# Shaping a minibinder against the flavin prenyltransferase UbiX

A lone tryptophan lies near the end of the UbiX chain from Desulfurobacteriaceae, at the edge of a hydrophobic surface bordered by charged side chains. That surface is the target for a 63-residue minibinder made of two helices. All structures and binding outcomes here are computed by a model, and none is measured.

Target sequence: MKRVIVGITGASGSIYGKRIVEVLVANSYLVDIIFSEIGKKVFEYEIGMTVEEFVDSFPREQVTLFSHNDLFALPSSGSYQAIGMIIAPCSAGTLGHIASGTTRNLIHRAADVTLKEKRSLILVLRETPLNRIHIENMLKVNDAGATILPASPGFYGKPQKVDDLVNFVVERALRALTGKEFNLIKNWGE

Starting binder: SEYAEELKEFVDEEDREYRETMDRIAREHGLDLERVRRLYQSFFGEIKEDVAEYLEELEEEEQ

Predicted complex (target, then binder):
Amino acid sequence: MKRVIVGITGASGSIYGKRIVEVLVANSYLVDIIFSEIGKKVFEYEIGMTVEEFVDSFPREQVTLFSHNDLFALPSSGSYQAIGMIIAPCSAGTLGHIASGTTRNLIHRAADVTLKEKRSLILVLRETPLNRIHIENMLKVNDAGATILPASPGFYGKPQKVDDLVNFVVERALRALTGKEFNLIKNWGE
Amino acid sequence: SEYAEELKEFVDEEDREYRETMDRIAREHGLDLERVRRLYQSFFGEIKEDVAEYLEELEEEEQ
Repeated sequence: MKRVIVGITGASGSIYGKRIVEVLVANSYLVDIIFSEIGKKVFEYEIGMTVEEFVDSFPREQVTLFSHNDLFALPSSGSYQAIGMIIAPCSAGTLGHIASGTTRNLIHRAADVTLKEKRSLILVLRETPLNRIHIENMLKVNDAGATILPASPGFYGKPQKVDDLVNFVVERALRALTGKEFNLIKNWGE
Repeated sequence: SEYAEELKEFVDEEDREYRETMDRIAREHGLDLERVRRLYQSFFGEIKEDVAEYLEELEEEEQ
């Protein structure tokens, strides 16, 4: 099985990270999950389940949870095989660390390794309104080989629209990472 | 369908908001406008295309 590293940070939009993990596991990928400290709190608030409950809902052989504090964990090594990394949601702070090359946690370190090894790095950025620093950081990481995909703000009052747009964004992110079609919208009843 | 048109309108409005904001900031601060435009155009082009395919499929099913 191919391995994907998934970082979940403290921007609103934990559903993007949740859905990406679900689709990858359903498609026979190995998934390494790293929550940032704030990402864990936001995920538990928005999703209504603990990160442990979420991880334990998958086959144990497919999903591994790494601590963001463990800078010597396997994702920190270029010899650890992964096809790439997705950070969803990616906070502006996480974008800034990646753009500057600073590593405060395992998500930043794994992203640095992903870029160094010329593997796909996909950032699903949740930030609005944007400012100059955000745009400059986006240009910088894009020049370094990362793909940035904006995540829309919330869709209150329209649950079906939220699910469909989440699936459009997730499909694009996974296509950018894998080059494969997942048909998350067209195959809704399959 | 009404849902499909609302989804398309929402995606188009998100694209427009990002485009106008990034363009304005790039012009105001002398950022490389062509690089900034490529950045946001690549993000929304494929999503809009996927939405258009979905809407076409829904329309065919209604016939």

Below, residues numbered up to 63 belong to the binder, and those above 100 to the target.

## Y3->V + Y54->M

Binder Y3 touches target Q160 and K161 and hydrogen-bonds to D164, while Y54 rests on F168 and I185. What happens when both rings give way to aliphatic side chains?

The mutant ranks worse than the start, with no reliable pose, and is dropped. Valine cannot make the hydrogen bond, which may contribute.

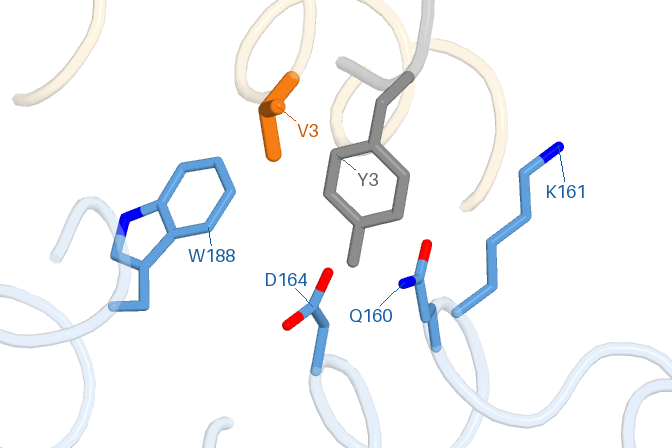
Y3->V beside Q160, K161, D164 and W188, with the old side chain gray, the new one orange and target residues blue. These views use one predicted model apiece and draw its polar contacts as dashes; the text follows the consensus of the predictions, so the two can differ.

## F10->Y + V36->F

F10 lies against S152, F155 and L165, and V36 against L139. How does the site respond to larger residues at both?

The pair is computed to be unfavorable and is discarded. The binder's placement is uncertain, so a poorly accommodated hydroxyl or crowding near L139 are only guesses.

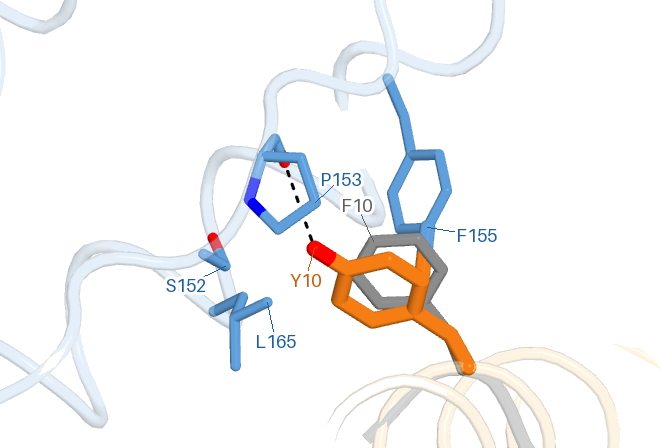
F10->Y beside target S152, P153, F155 and L165.

## Y3->A + D50->I

D50 touches F168 and forms a salt bridge with R175. What if it turns hydrophobic while Y3, the partner of D164, shrinks to alanine?

This is predicted to weaken binding, so the starting design stays. No dependable pose emerges, plausibly because both polar links are removed.

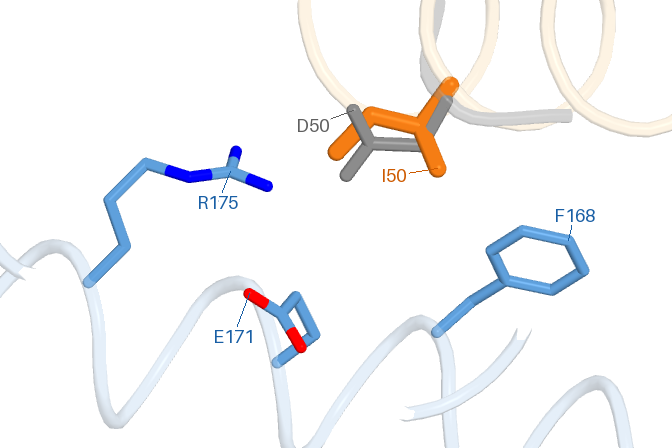
D50->I laid onto the earlier design's pose, near target F168, E171 and R175.

## L7->F + H29->D

L7 only grazes K161, D164 and F168, and H29 hydrogen-bonds to R132. What do a ring at 7 and an acid at 29 bring?

The mutant ranks far better and becomes the best design so far. F7 settles against K161, D164, L165 and F168, while D29 touches R132 and has a backbone hydrogen bond with it. Nearby, F10 leaves F155 and gains K161 and V162. The ring probably fills space that leucine left open, and a negative charge may suit the arginine, but their shares cannot be separated.

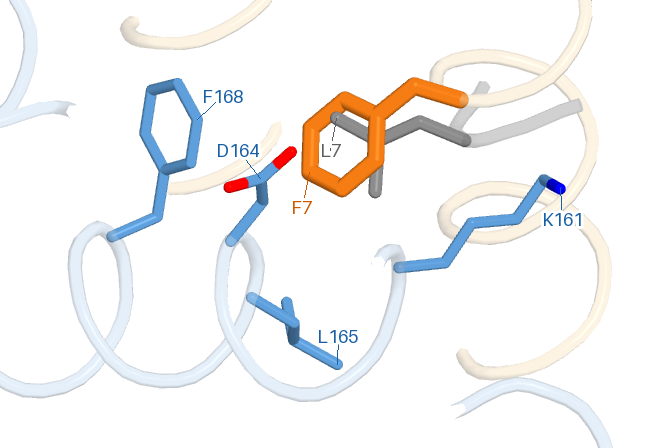
L7->F among target K161, D164, L165 and F168.

## D50->W + E57->Q

D50 meets F168 and R175, whereas E57 hardly reaches K186. Can tryptophan and glutamine stand in for these acids?

The change is computed to be strongly unfavorable and is not kept. There is no trustworthy pose, though trading a salt bridge for a bulky ring is a plausible cost.

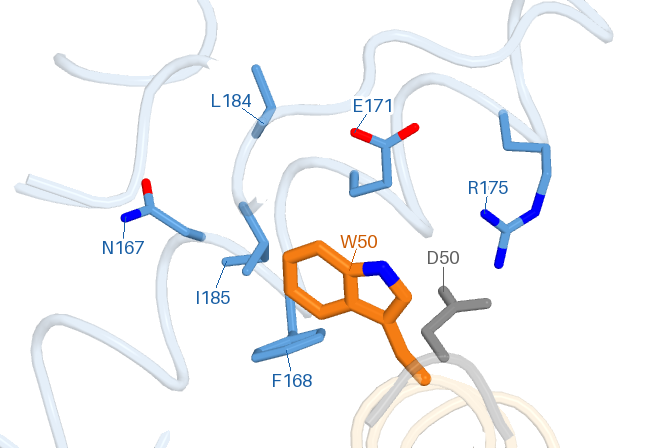
D50->W laid onto the earlier design's pose, near target F168, E171, R175 and I185.

## D50->E + Y54->L

Suppose D50, paired with R175, keeps its charge but lengthens, while Y54, on F168 and I185, becomes leucine. How does that fare?

It ranks far worse, cannot be placed reliably and is set aside. The acid's reach may matter, or leucine may be a poor substitute for the ring.

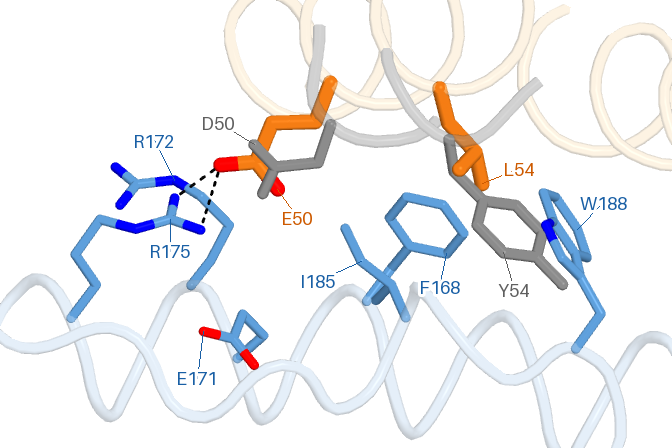
D50->E + Y54->L near target F168, R172, R175, I185 and W188.

## L31->M + F43->K

L31, in the binder's loop, touches R132, I135 and E136, and F43 covers the strand residues I148 and P150. What follows from two long, flexible replacements?

Binding is predicted to weaken, and neither is kept. M31 retains leucine's partners, but K43 touches only I148. A charged side chain probably covers this nonpolar strand less well than a ring.

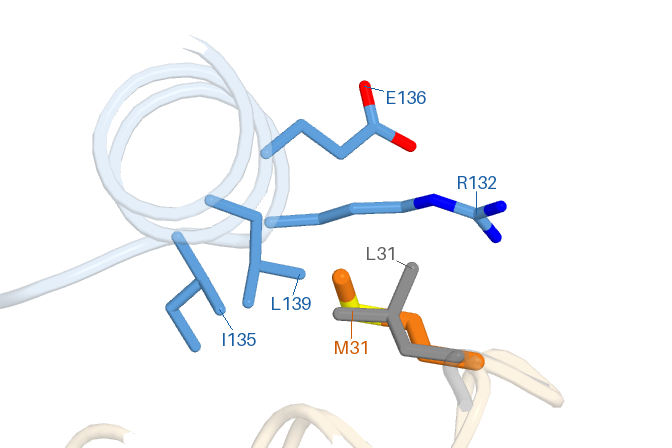
L31->M beside target R132, I135, E136 and L139.

## M22->Y + F43->K

M22 sits on L130 and I135. What if it becomes tyrosine while lysine again replaces F43 over I148 and P150?

This mutant ranks far worse than the best design so far and is dropped. Y22 adds M138 and K43 keeps both partners, so these contacts do not explain the result. Losses elsewhere, including the E46 salt bridge to R175 and the I47 contact with R172, may contribute.

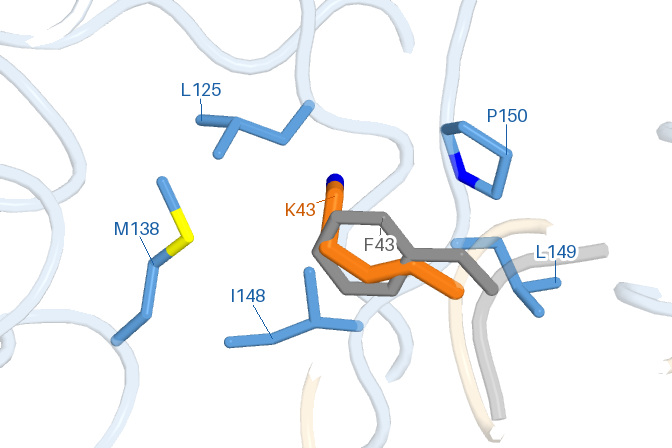
F43->K near target M138, I148, L149 and P150.

## D29->L + Y54->L

D29 lies against R132, and Y54 against F168 and I185. Does leucine suit both places?

The pair is predicted to weaken binding greatly and is rejected, with no credible pose to inspect. Both mutants containing L54 have fared badly, which casts suspicion on it without isolating it.

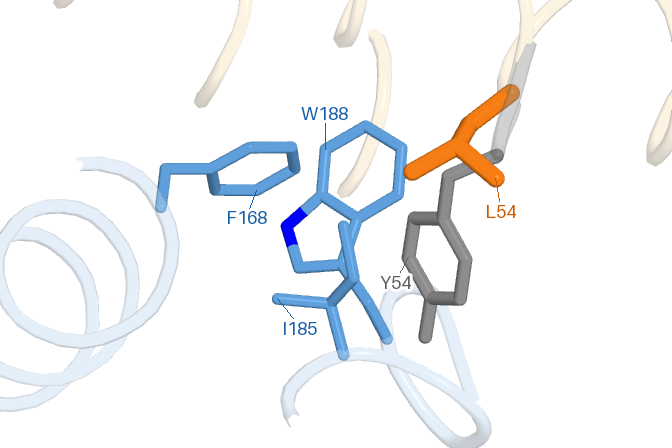
Y54->L beside target F168, I185 and W188.

## I25->F + D50->M

I25 nestles among N131, R132 and I135, and D50 pairs with R175. What comes of adding hydrophobic bulk at both?

The result is computed to be highly unfavorable, and the mutant is discarded. Its pose is unresolved, but the ring may crowd its neighbors, and methionine cannot form a salt bridge.

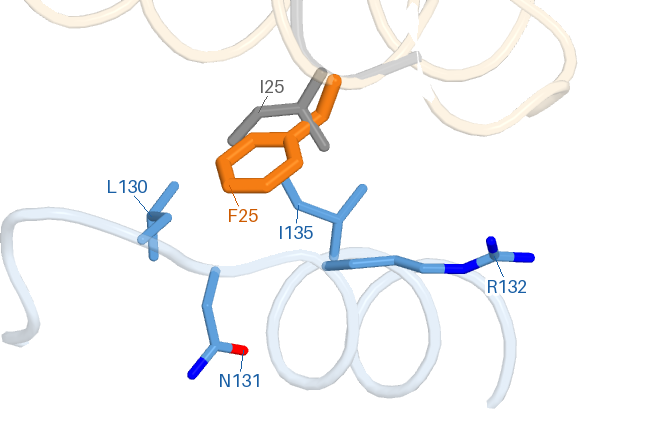
I25->F among target L130, N131, R132 and I135.

## F10->H + V36->L

F10 now touches K158, K161, V162 and L165, while V36 just brushes I135 and L139. How do a more polar ring and a longer aliphatic chain compare?

They rank far worse and are left behind. No reliable structure shows why, though histidine may be too polar for V162 and L165.

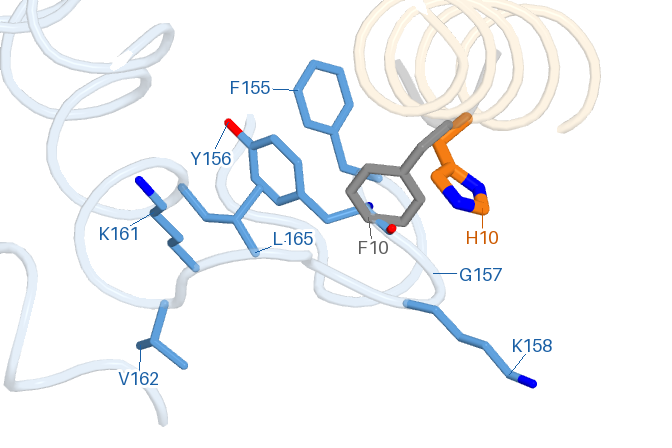
F10->H near target F155, K158, K161, V162 and L165.

## D29->E + L39->M

D29 contacts R132, and L39 rests on M138, L139 and N142. What do two conservative mutations do?

The mutant ranks worse and is not carried forward. Yet E29 gains a salt bridge with R132, and M39 keeps all of leucine's partners. The contacts do not explain this outcome, and an added salt bridge is evidently no guarantee of a better rank.

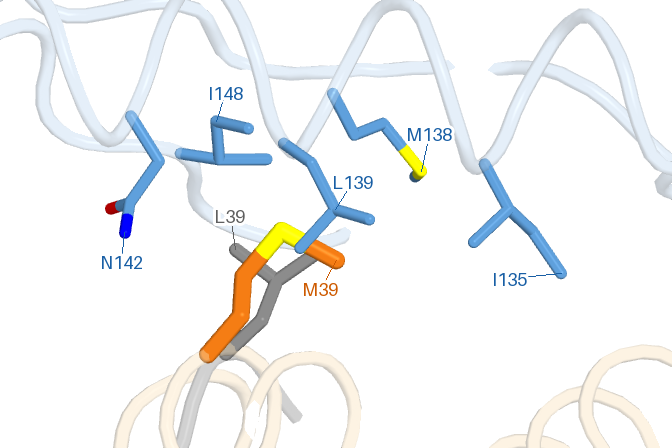
L39->M beside target I135, M138, L139 and N142.

## F10->S + L31->A

F10 lies by V162 and L165, and L31 by R132, I135 and E136. What is the effect of trimming both?

Predicted binding weakens sharply, so the larger residues stay. The model finds no convincing pose, perhaps because hydrophobic packing is removed in two separate places.

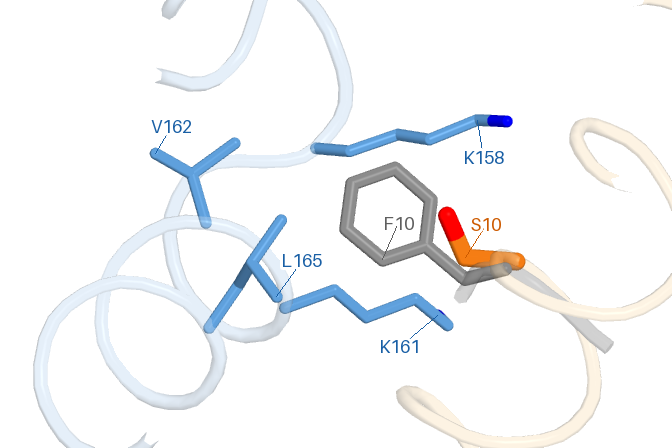
F10->S laid onto the earlier design's pose, near target K158, K161, V162 and L165.

## I47->L + Y54->W

I47 touches V169 and R172, and Y54 touches F168 and I185. What happens when one changes its branching and the other gets a larger ring?

The combination is computed to be unfavorable and is dropped. W54 adds contact with W188, but L47 leaves V169 and R172 for F168. That shift may cost more than the larger ring offers.

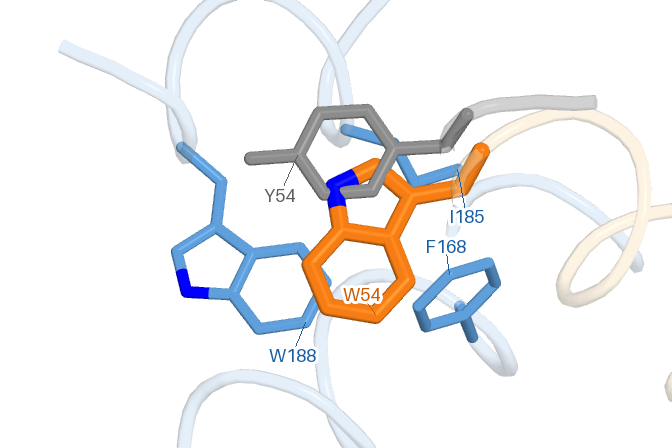
Y54->W beside target F168, I185 and W188.

## Y3->L + Y54->F

Y3 touches Q160 and hydrogen-bonds to D164, while Y54 lies on F168 and I185. Can residues without hydroxyls do these jobs?

The mutant ranks far worse, without a dependable pose, and both tyrosines remain. Every replacement at 3 has removed the group that bonds to D164, suggesting that link matters, although each came with a second mutation.

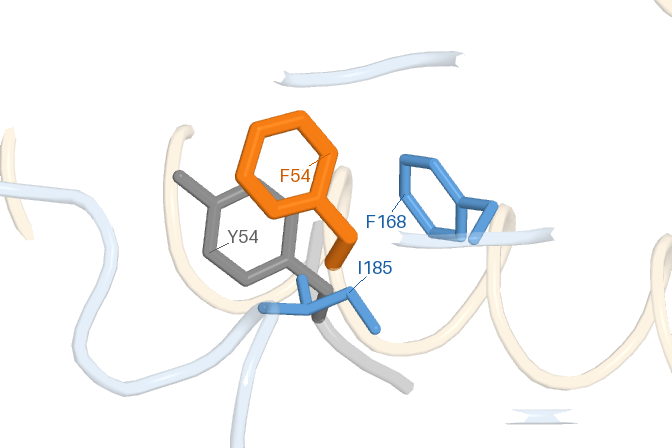
Y54->F beside target F168 and I185.

## F7->M + E14->I

F7 contacts K161, D164, L165 and F168, and E14 touches the loop residue P153. What if the ring becomes a flexible chain and the acid turns hydrophobic?

This is predicted to strengthen binding, making it the best design so far. M7 keeps the ring's partners except F168, and I14 only skims L165. Farther away, F43 gains M138 and L149. The mutated residues' own contacts explain little, but removing a charge beside a nonpolar surface may help the binder settle.

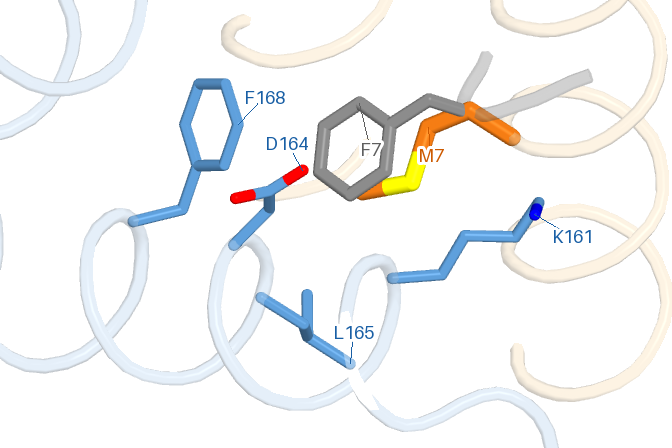
F7->M among target K161, D164, L165 and F168.

## M7->E + F10->W

M7 touches K161, D164 and L165, and F10 touches K161, V162 and L165. How does this patch receive an acid and a larger ring?

The pair is computed to be very unfavorable and is discarded. With the pose in doubt, reasons are tentative: E7 may be repelled by D164 despite the nearby lysine, and W10 may not fit.

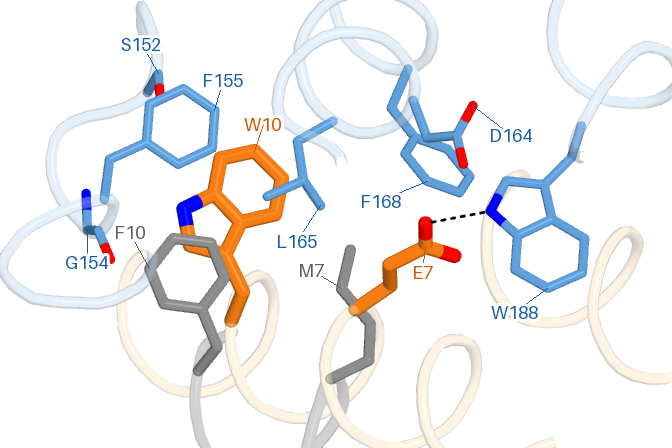
M7->E + F10->W near target F155, D164, L165, F168 and W188.

## M7->F + M22->F

M7 lies on K161, D164 and L165, and M22 on L130 and I135. What happens if both become phenylalanine, with I14 still in place?

The mutant ranks better, and both mutations are kept. F7 adds F168 and W188, F22 adds M138, and Y3 also reaches W188. The rings probably fill their hydrophobic patches more fully, though neither can be credited alone. Tyrosine at 22 reached M138 too, so its hydroxyl or the accompanying K43 may account for that earlier setback.

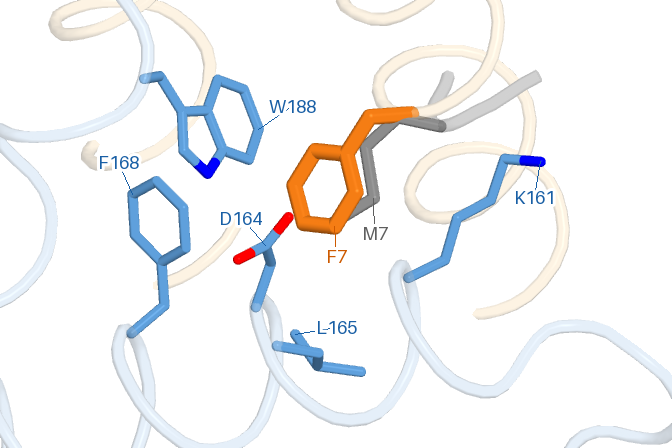
M7->F among target K161, D164, L165, F168 and W188.

## The resulting design

The best design overall carries L7->F + E14->I + M22->F + H29->D. It ranks far better than the start, and its interface is predicted with confidence.

Final binder: SEYAEEFKEFVDEIDREYRETFDRIAREDGLDLERVRRLYQSFFGEIKEDVAEYLEELEEEEQ

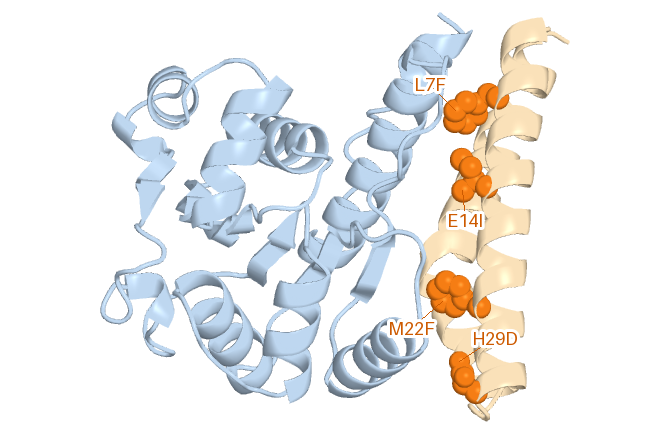
The whole final complex, with the target pale blue, the binder pale orange and side chains that differ from the start as orange spheres.

## What this target wants from a binder

The predictions favor an aromatic-rich hydrophobic face across both helices. On the first, F7 and F10 surround target L165, I14 meets F155, and F22 and I25 cover I135. On the second, L39 rests on M138 and L139, F43 covers the strand from I148 to P150, and I47 reaches V169.

At the rim, they favor residues that can make polar links. Y3 hydrogen-bonds to D164, and Y54 lies on F168 while bonding to the backbone of I185 and W188. Aspartates suit the arginines, with D29 beside R132 and D50 bridging to R172 and R175.

Because mutations came in pairs, the cautions are inferences. The predictions argue against replacing either of these tyrosines, altering the size or polarity of F10, placing a charge at 7 or 43, and exchanging the aspartates at 29 and 50 for longer or hydrophobic side chains.